# Editing an antibody Fv against a Lachnospiraceae helix-turn-helix protein

Target, a helix-turn-helix protein from Lachnospiraceae bacterium: MENITSNLRNVRTEKNISQLELSAKTGISVRCIKYYEALTRIPSLLNAYKLSETLETPITELFPYSDKTT

Starting Fv, with heavy (HC) and light (LC) chains each numbered sequentially: VH: QVQLVQSGAEVKKPGASVKVSCKASGYTFTKYSMSWVRQAPGQGLEWMGVIYRGGSTAYAQKLQGRVTMTTDTSTSTAYMELRSLRSDDTAVYYCARRDQGSMDVWGQGTTVTVSS VL: DIQMTQSPSSLSASVGDRVTITCRASEDIEDYLSWYQQKPGKAPKLLIYAADKLDTGVPSRFSGSGSGTDFTLTISSLQPEDFATYYCQQSHNKRTFGQGTKLEIK

The predicted pose of the binder on its target:
Amino acid sequence: MENITSNLRNVRTEKNISQLELSAKTGISVRCIKYYEALTRIPSLLNAYKLSETLETPITELFPYSDKTT
Amino acid sequence: QVQLVQSGAEVKKPGASVKVSCKASGYTFTKYSMSWVRQAPGQGLEWMGVIYRGGSTAYAQKLQGRVTMTTDTSTSTAYMELRSLRSDDTAVYYCARRDQGSMDVWGQGTTVTVSS
Amino acid sequence: DIQMTQSPSSLSASVGDRVTITCRASEDIEDYLSWYQQKPGKAPKLLIYAADKLDTGVPSRFSGSGSGTDFTLTISSLQPEDFATYYCQQSHNKRTFGQGTKLEIK
Repeated sequence: MENITSNLRNVRTEKNISQLELSAKTGISVRCIKYYEALTRIPSLLNAYKLSETLETPITELFPYSDKTT
Repeated sequence: QVQLVQSGAEVKKPGASVKVSCKASGYTFTKYSMSWVRQAPGQGLEWMGVIYRGGSTAYAQKLQGRVTMTTDTSTSTAYMELRSLRSDDTAVYYCARRDQGSMDVWGQGTTVTVSS
Repeated sequence: DIQMTQSPSSLSASVGDRVTITCRASEDIEDYLSWYQQKPGKAPKLLIYAADKLDTGVPSRFSGSGSGTDFTLTISSLQPEDFATYYCQQSHNKRTFGQGTKLEIK
């Protein structure tokens, strides 16, 4: 969470997919999708893969890791 | 210094294609996605699409089927190709680095003129 | 599609004035709004992201506010270099720019 951000909303909307449509395609509830977009909850590994496959976008784009060691 | 340098101006005829390059320097190219935005003479900004760091893309609906965005990570260069050009494609074309959905670094722009 | 309407389309103001530009979304876009500045012949420059967050290196006289459908960009004390066109952009669903606001300095 400290070094992870969510790009899920940006990618989903840029690919013109609604939260409801994404929910139907992944089996992830709309409530959880909202949590993942706001990053108030981190998706499980399984759910991250479902999102990645459905959106045809790598997990590292959906939830980028930021290295802040300087 | 973070910088995006685009290829030079192009003059094209209707029906042709154009491919604009955007070379990045001063940052880790593979850590950011790239958006493309255009601006017709005297008009506002129009978002064209994005290529994500993993190579997948999303395009504005009105350009779907005519546009292709690619990258070459070995040269840190992004490309935008627009096919089947029309006179209303005359514009300045910008590449812009994406950070969290905002476009924080922009190229200098490439003028593409489409005329008979 | 989400339409972004800016007000005013243009305005004139004097150095030192407080200037406010508004942006209205046709539907709720939460805080997914950015502001860009574009000077003639130049590429746009990011000023504000997430409605109210100042991009690095942007002078503190710039501020953003709002959420939902109504947003403002404020310049607290106008400087000569602030002559430009300002665009809002929503990123809640696809990406849509406002039509722009041209700021002229008297």

All structures and binding effects here came from computation, not experiment.

## LC histidine 92 to glutamate

This CDR-L3 edit was predicted to diminish binding. Neither the variant nor the starting design had a reliable pose, so no contact could explain the difference. The start remained the incumbent.

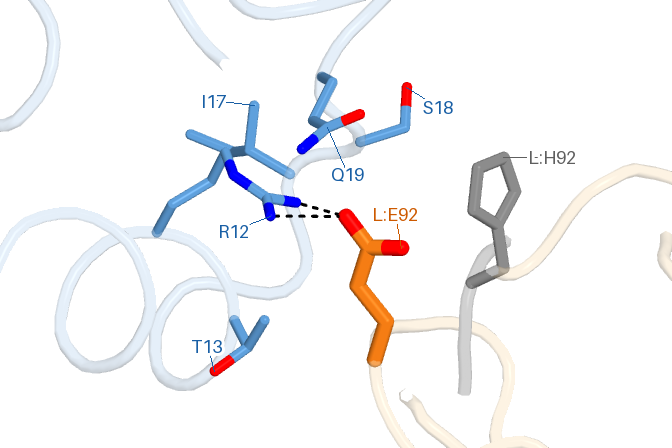
LC histidine 92 (gray) to glutamate (orange), with the old binder laid onto the new pose and target Arg12, Thr13 and Gln19 among the blue residues. Throughout, dashed lines are the polar contacts of just the one model drawn; the discussion ignores those that don't recur across predictions.

## HC arginine 53 to glutamine, glutamine 100 to glycine and glycine 101 to proline

Together these edits were predicted to boost binding, and the variant became the incumbent. A credible pose emerged. In CDR-H2, HC Gln53 packed against target Pro58 and Glu61, hydrogen-bonded to Thr60 and used its backbone to bond to Glu61. HC Gly100 and Pro101, in CDR-H3, only grazed target Asn7 and Asn10. Proline may have stiffened that loop, but no edit could be credited individually.

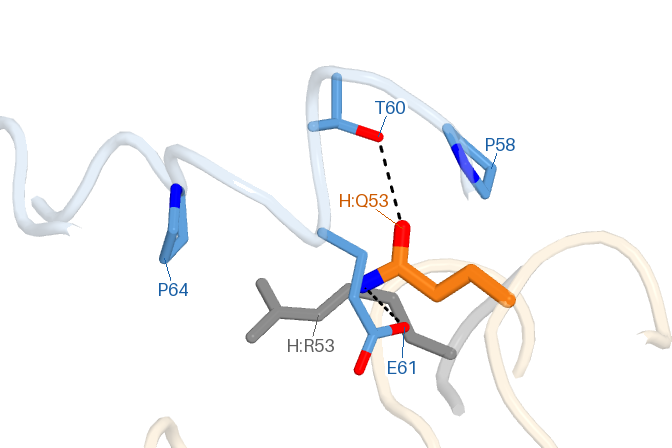
HC arginine 53 to glutamine, with target Pro58, Thr60, Glu61 and Pro64.

## HC serine 33 to tryptophan

The prediction for this CDR-H1 edit was harmful, and it was dropped. HC Ser33 had hydrogen-bonded to target Glu61, whereas tryptophan lay against Asn7, Asn10 and Val11. The pose shifted, and despite new hydrogen bonds elsewhere, HC Tyr52 lost target Lys15 while HC Gln53 lost Pro58 and Thr60. The bulky ring probably displaced the binder from a better fit.

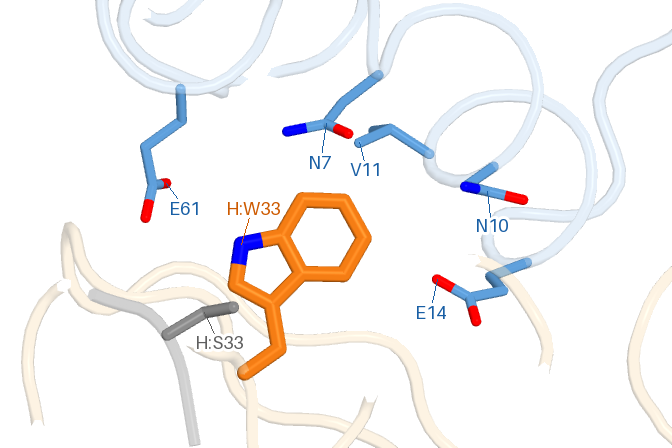
HC serine 33 to tryptophan, with target Asn7, Asn10, Val11, Glu14 and Glu61.

## HC tyrosine 52 to isoleucine and LC serine 91 to threonine

This pair was predicted to diminish binding sharply, leaving the incumbent in place. No reliable pose survived. HC Tyr52, in CDR-H2, had packed against target Val11, Lys15, Thr57 and Glu61 and hydrogen-bonded to Glu14, while LC Ser91 merely brushed target Asn10. Losing the ring and its hydroxyl seemed the likelier cause.

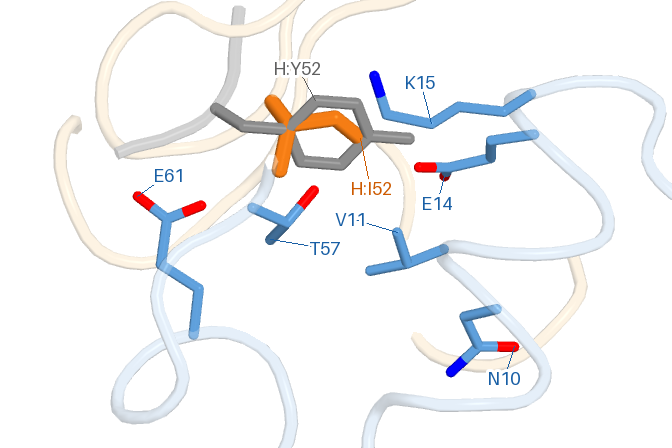
HC tyrosine 52 to isoleucine, with target residues including Val11, Glu14, Lys15 and Thr57.

## HC glutamine 53 to arginine and glycine 100 to tryptophan; LC histidine 92 to phenylalanine and asparagine 93 to histidine

The combination was predicted to be very harmful and was discarded. The pose became uncertain. The edits had replaced HC Gln53 at target Thr60, LC His92, which packed against and hydrogen-bonded to target Arg9, and LC Asn93, which rested on target Thr13. They also put the largest side chain where HC Gly100 had none. Any of these could have been responsible.

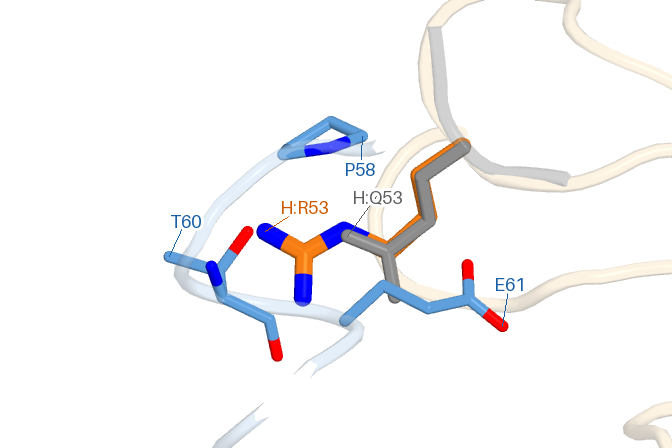
HC glutamine 53 to arginine, laid onto the earlier pose, with target Pro58, Thr60 and Glu61.

## HC tyrosine 52 to methionine and proline 101 to asparagine

Predicted binding fell steeply, so the incumbent stayed. The variant had no dependable pose. Methionine is hydrophobic but offers neither a flat ring nor a hydroxyl for target Glu14. Removing HC Pro101 may also have loosened CDR-H3.

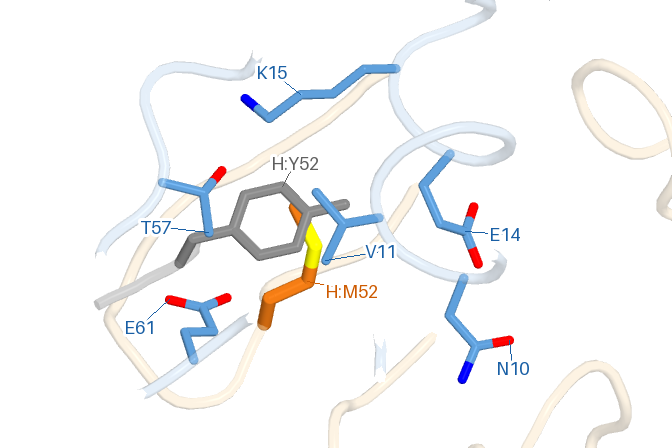
HC tyrosine 52 to methionine, with target residues including Val11, Glu14, Lys15 and Glu61.

## HC aspartate 104 to proline and LC serine 91 to arginine

These CDR3 edits were predicted to be severely harmful and were not kept. HC Asp104 had only skimmed target Lys68, as LC Ser91 had target Asn10, so lost contacts hardly explained why the pose dissolved. Proline may have distorted its loop, or arginine may have lacked room.

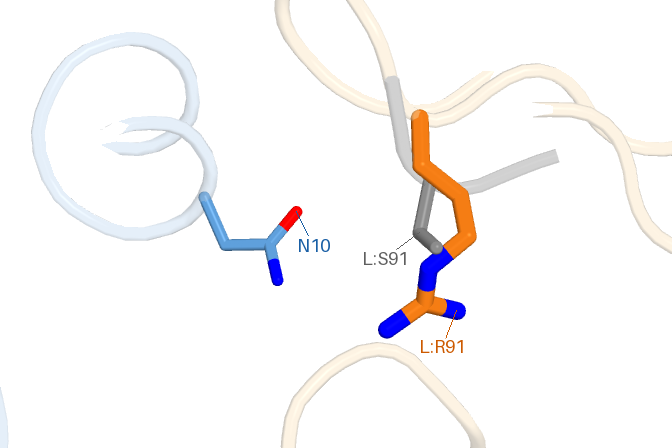
LC serine 91 to arginine, with target Asn10.

## HC serine 33 to threonine and threonine 57 to glutamate

The pair was predicted to be harmless but no real help, and the incumbent was retained. HC Thr33 preserved the hydrogen bond to target Glu61, suggesting that a small hydroxyl side chain sufficed. HC Glu57, in CDR-H2, stayed at the fringe of target Lys15 without forming a salt bridge. The pose shifted, trading some contacts for others.

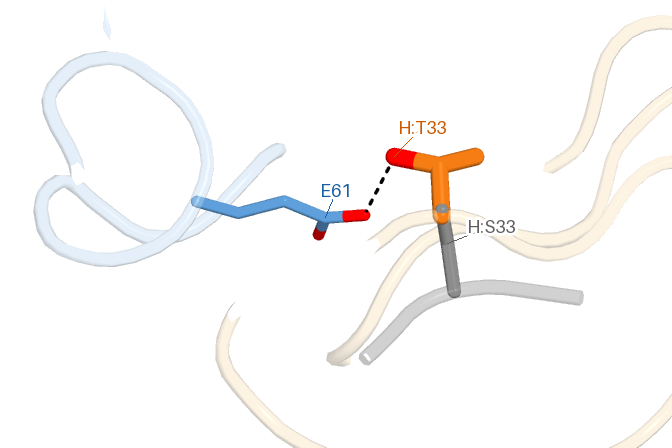
HC serine 33 to threonine, with target Glu61.

## LC histidine 92 to tyrosine

This edit was predicted to be helpful, giving a new incumbent. Tyrosine kept the packing and backbone hydrogen bond to target Arg9 but gave up histidine's side-chain bond. Nearby, LC Lys94 gained contact with target Asn16, while LC Asn93 left target Thr13. The larger ring may have suited arginine's flat, charged end, although the contacts alone did not settle this.

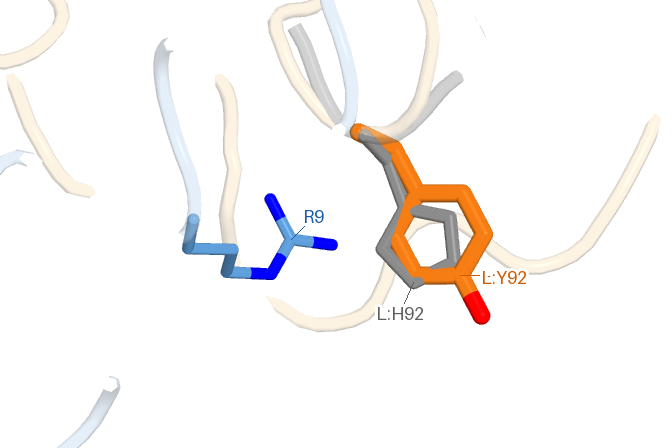
LC histidine 92 to tyrosine, with target Arg9 and the old binder laid onto the new pose.

## HC tyrosine 52 to aspartate

On its own, this edit was predicted to diminish binding greatly, and it was rejected. With no trustworthy pose remaining, it gave the most direct evidence that HC Tyr52 mattered. Aspartate was probably too short to replace the ring's packing, and its charge would be unwelcome between target Glu14 and Glu61.

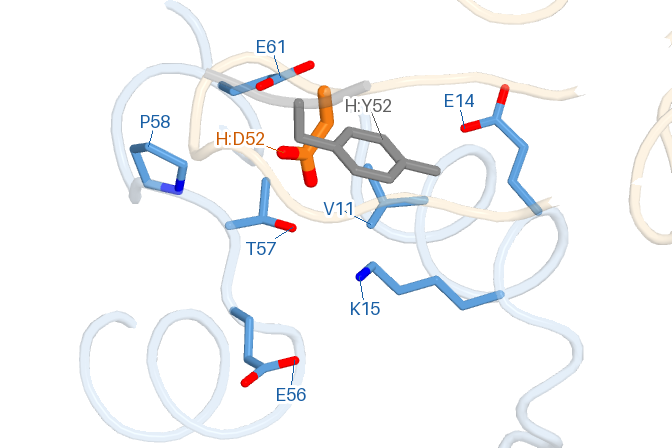
HC tyrosine 52 to aspartate, laid onto the earlier pose, with target residues including Val11, Glu14, Lys15 and Glu61.

## HC lysine 31 to arginine and LC arginine 95 to asparagine

A predicted boost in binding made this variant the incumbent. In CDR-L3, LC Asn95 hydrogen-bonded to target Glu14 where arginine had formed a salt bridge. In CDR-H1, HC Lys31 had grazed target Tyr65, and its replacement made no steady contact. HC Pro101 now packed against target Asn10. The salt bridge thus appeared dispensable, though neither edit was tested alone.

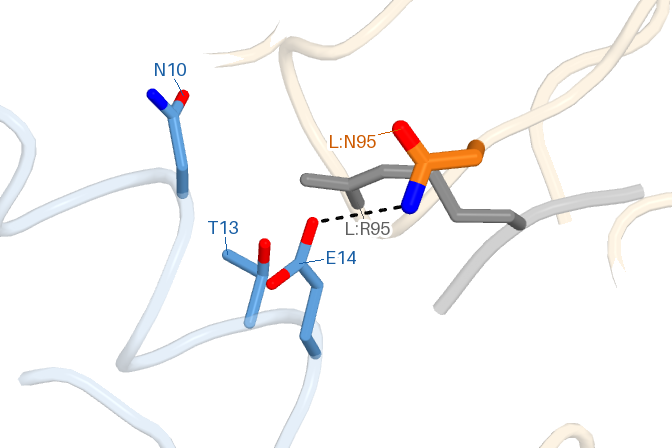
LC arginine 95 to asparagine, with target Asn10, Thr13 and Glu14.

## HC arginine 31 to aspartate; LC aspartate 31 to asparagine, tyrosine 32 to phenylalanine and asparagine 95 to tyrosine

This set was predicted to do great harm and was set aside. No convincing pose remained. Neither chain's residue 31 had steadily touched the target, but LC Tyr32, in CDR-L1, had packed against target Arg9, and LC Asn95 had bonded to target Glu14. Crowding by tyrosine near Glu14 was one possible cause among several.

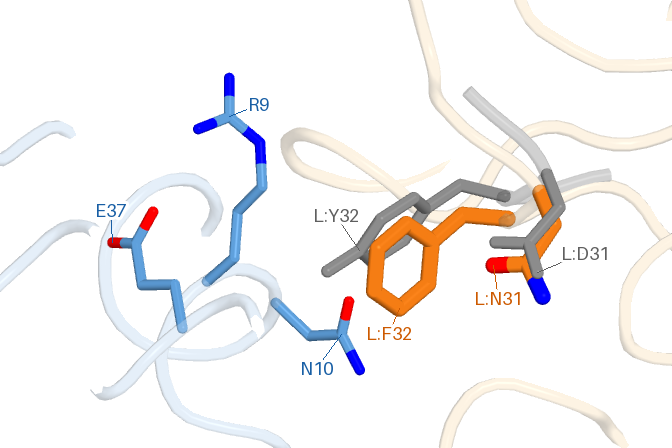
LC tyrosine 32 to phenylalanine and aspartate 31 to asparagine, laid onto the earlier pose, with target Arg9, Asn10 and Glu37.

## HC serine 33 to tryptophan and tyrosine 52 to histidine; LC serine 91 to isoleucine and tyrosine 92 to phenylalanine

Binding was predicted to diminish drastically, and the incumbent stood. The variant, which lacked a reliable pose, repeated the unfavorable HC Trp33 and shortened the ring that had reached target Glu14. Those changes obscured any effect of the LC edits beside target Arg9 and Asn10.

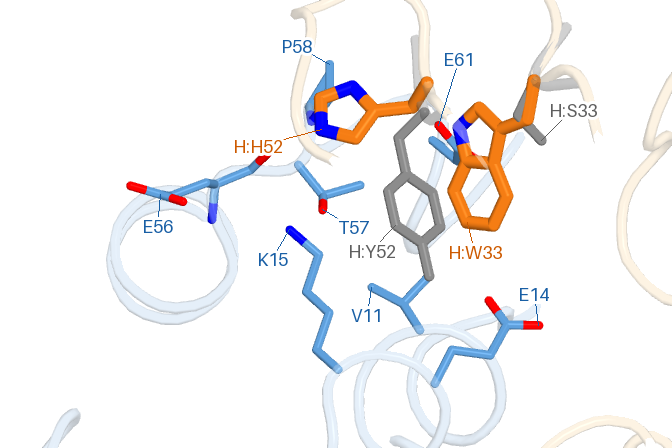
HC tyrosine 52 to histidine and serine 33 to tryptophan, laid onto the earlier pose, with target residues including Val11, Glu14 and Glu61.

## HC tyrosine 52 to phenylalanine and threonine 57 to serine

These CDR-H2 edits were predicted to be highly harmful and were not carried forward. Although the ring was preserved, the pose was not. HC Thr57 had only brushed target Lys15, which pointed to the missing tyrosine hydroxyl and its bond to target Glu14, without proving it.

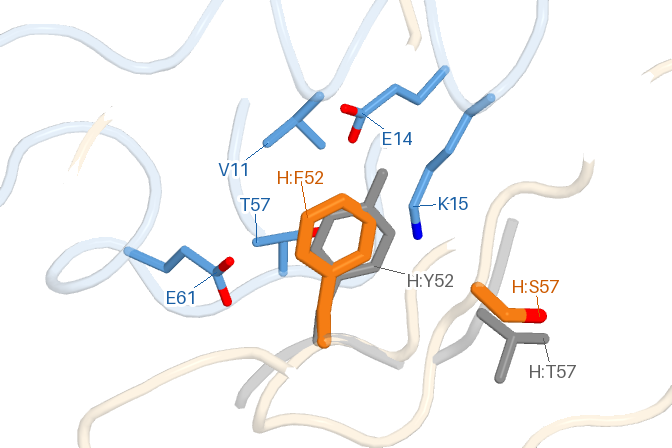
HC tyrosine 52 to phenylalanine and threonine 57 to serine, laid onto the earlier pose, with target residues including Glu14 and Lys15.

## HC glutamine 53 to methionine and serine 102 to isoleucine; LC tyrosine 32 to isoleucine and aspartate 55 to glutamate

The group was predicted to boost binding and took over as the incumbent. HC Met53 kept the packing against target Pro58 and Glu61 and the backbone bond to Glu61, but lost the bond to Thr60. LC Ile32 no longer touched target Arg9, and LC Tyr92 lost its backbone bond there. HC 102 and LC 55 made no steady contact before or after. Methionine may have suited proline's nonpolar ring, but the contacts left the gain unexplained.

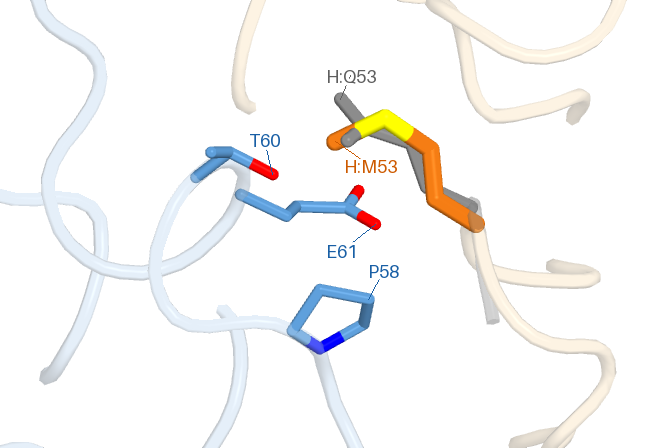
HC glutamine 53 to methionine, with target Pro58, Thr60 and Glu61.

## HC threonine 57 to valine and proline 101 to valine

The predicted effect was strongly harmful, so the incumbent was kept. The contacts did not show why: HC Val57 still grazed target Lys15, HC Val101 still packed against target Asn10, and LC Ser91 even gained a backbone bond to Asn10. Proline's rigidity or threonine's hydroxyl may have supported loop shape.

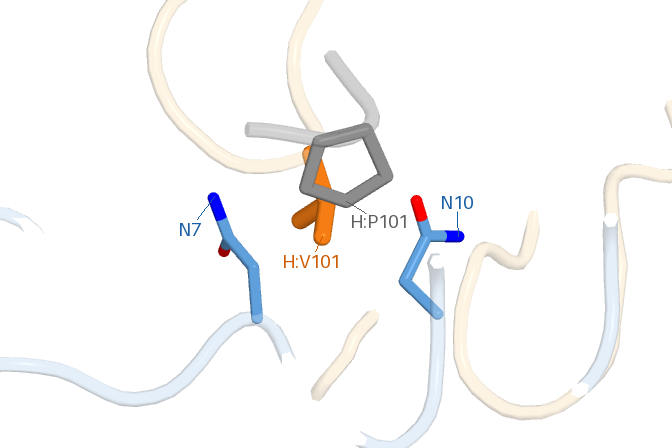
HC proline 101 to valine, with target Asn7 and Asn10.

## The best design and what the target wants

The best design was the variant that introduced HC Met53: VH: QVQLVQSGAEVKKPGASVKVSCKASGYTFTRYSMSWVRQAPGQGLEWMGVIYMGGSTAYAQKLQGRVTMTTDTSTSTAYMELRSLRSDDTAVYYCARRDGPIMDVWGQGTTVTVSS VL: DIQMTQSPSSLSASVGDRVTITCRASEDIEDILSWYQQKPGKAPKLLIYAADKLETGVPSRFSGSGSGTDFTLTISSLQPEDFATYYCQQSYNKNTFGQGTKLEIK

It carried HC Arg31, Met53, Gly100, Pro101 and Ile102, plus LC Ile32, Glu55, Tyr92 and Asn95. It was predicted to bind far better than the start, with a confidently modelled interface.

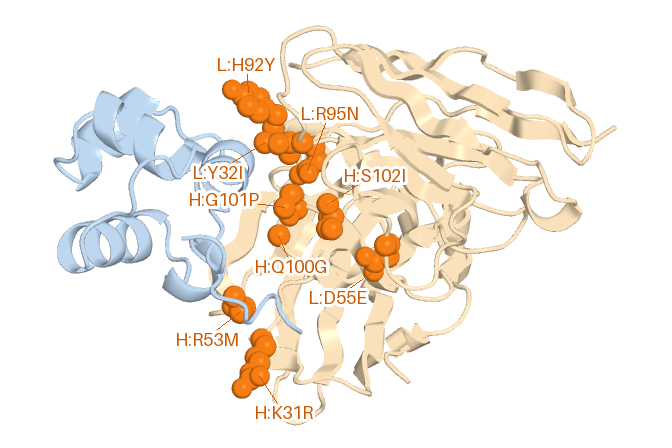
The whole final complex, with the target pale blue, the binder pale orange and side chains that differ from the start as orange spheres.

The predictions favored surrounding the target's helical Glu14. HC Tyr52 and LC Asn95 hydrogen-bonded to it, HC Arg98 formed a salt bridge, and HC Trp47 and Ala58 packed alongside. Tyrosine at HC 52 looked most important, since every variant replacing it lost a reliable pose.

Around target Glu56 to Glu61, the predictions favored a small hydroxyl at HC 33 and an uncharged packing side chain at HC 53, with HC Ser56 bonding to target Lys15 and the Glu56 backbone. Proline at HC 101 suited target Asn10, tyrosine at LC 92 suited target Arg9, and LC Asn93 and Lys94 covered target Thr13, with Lys94 also bonding to Asn16.

They argued against tryptophan at HC 33 and against replacing HC Tyr52. More tentatively, because those edits came only in combinations, they disfavored enlarging LC Ser91 or removing HC Pro101.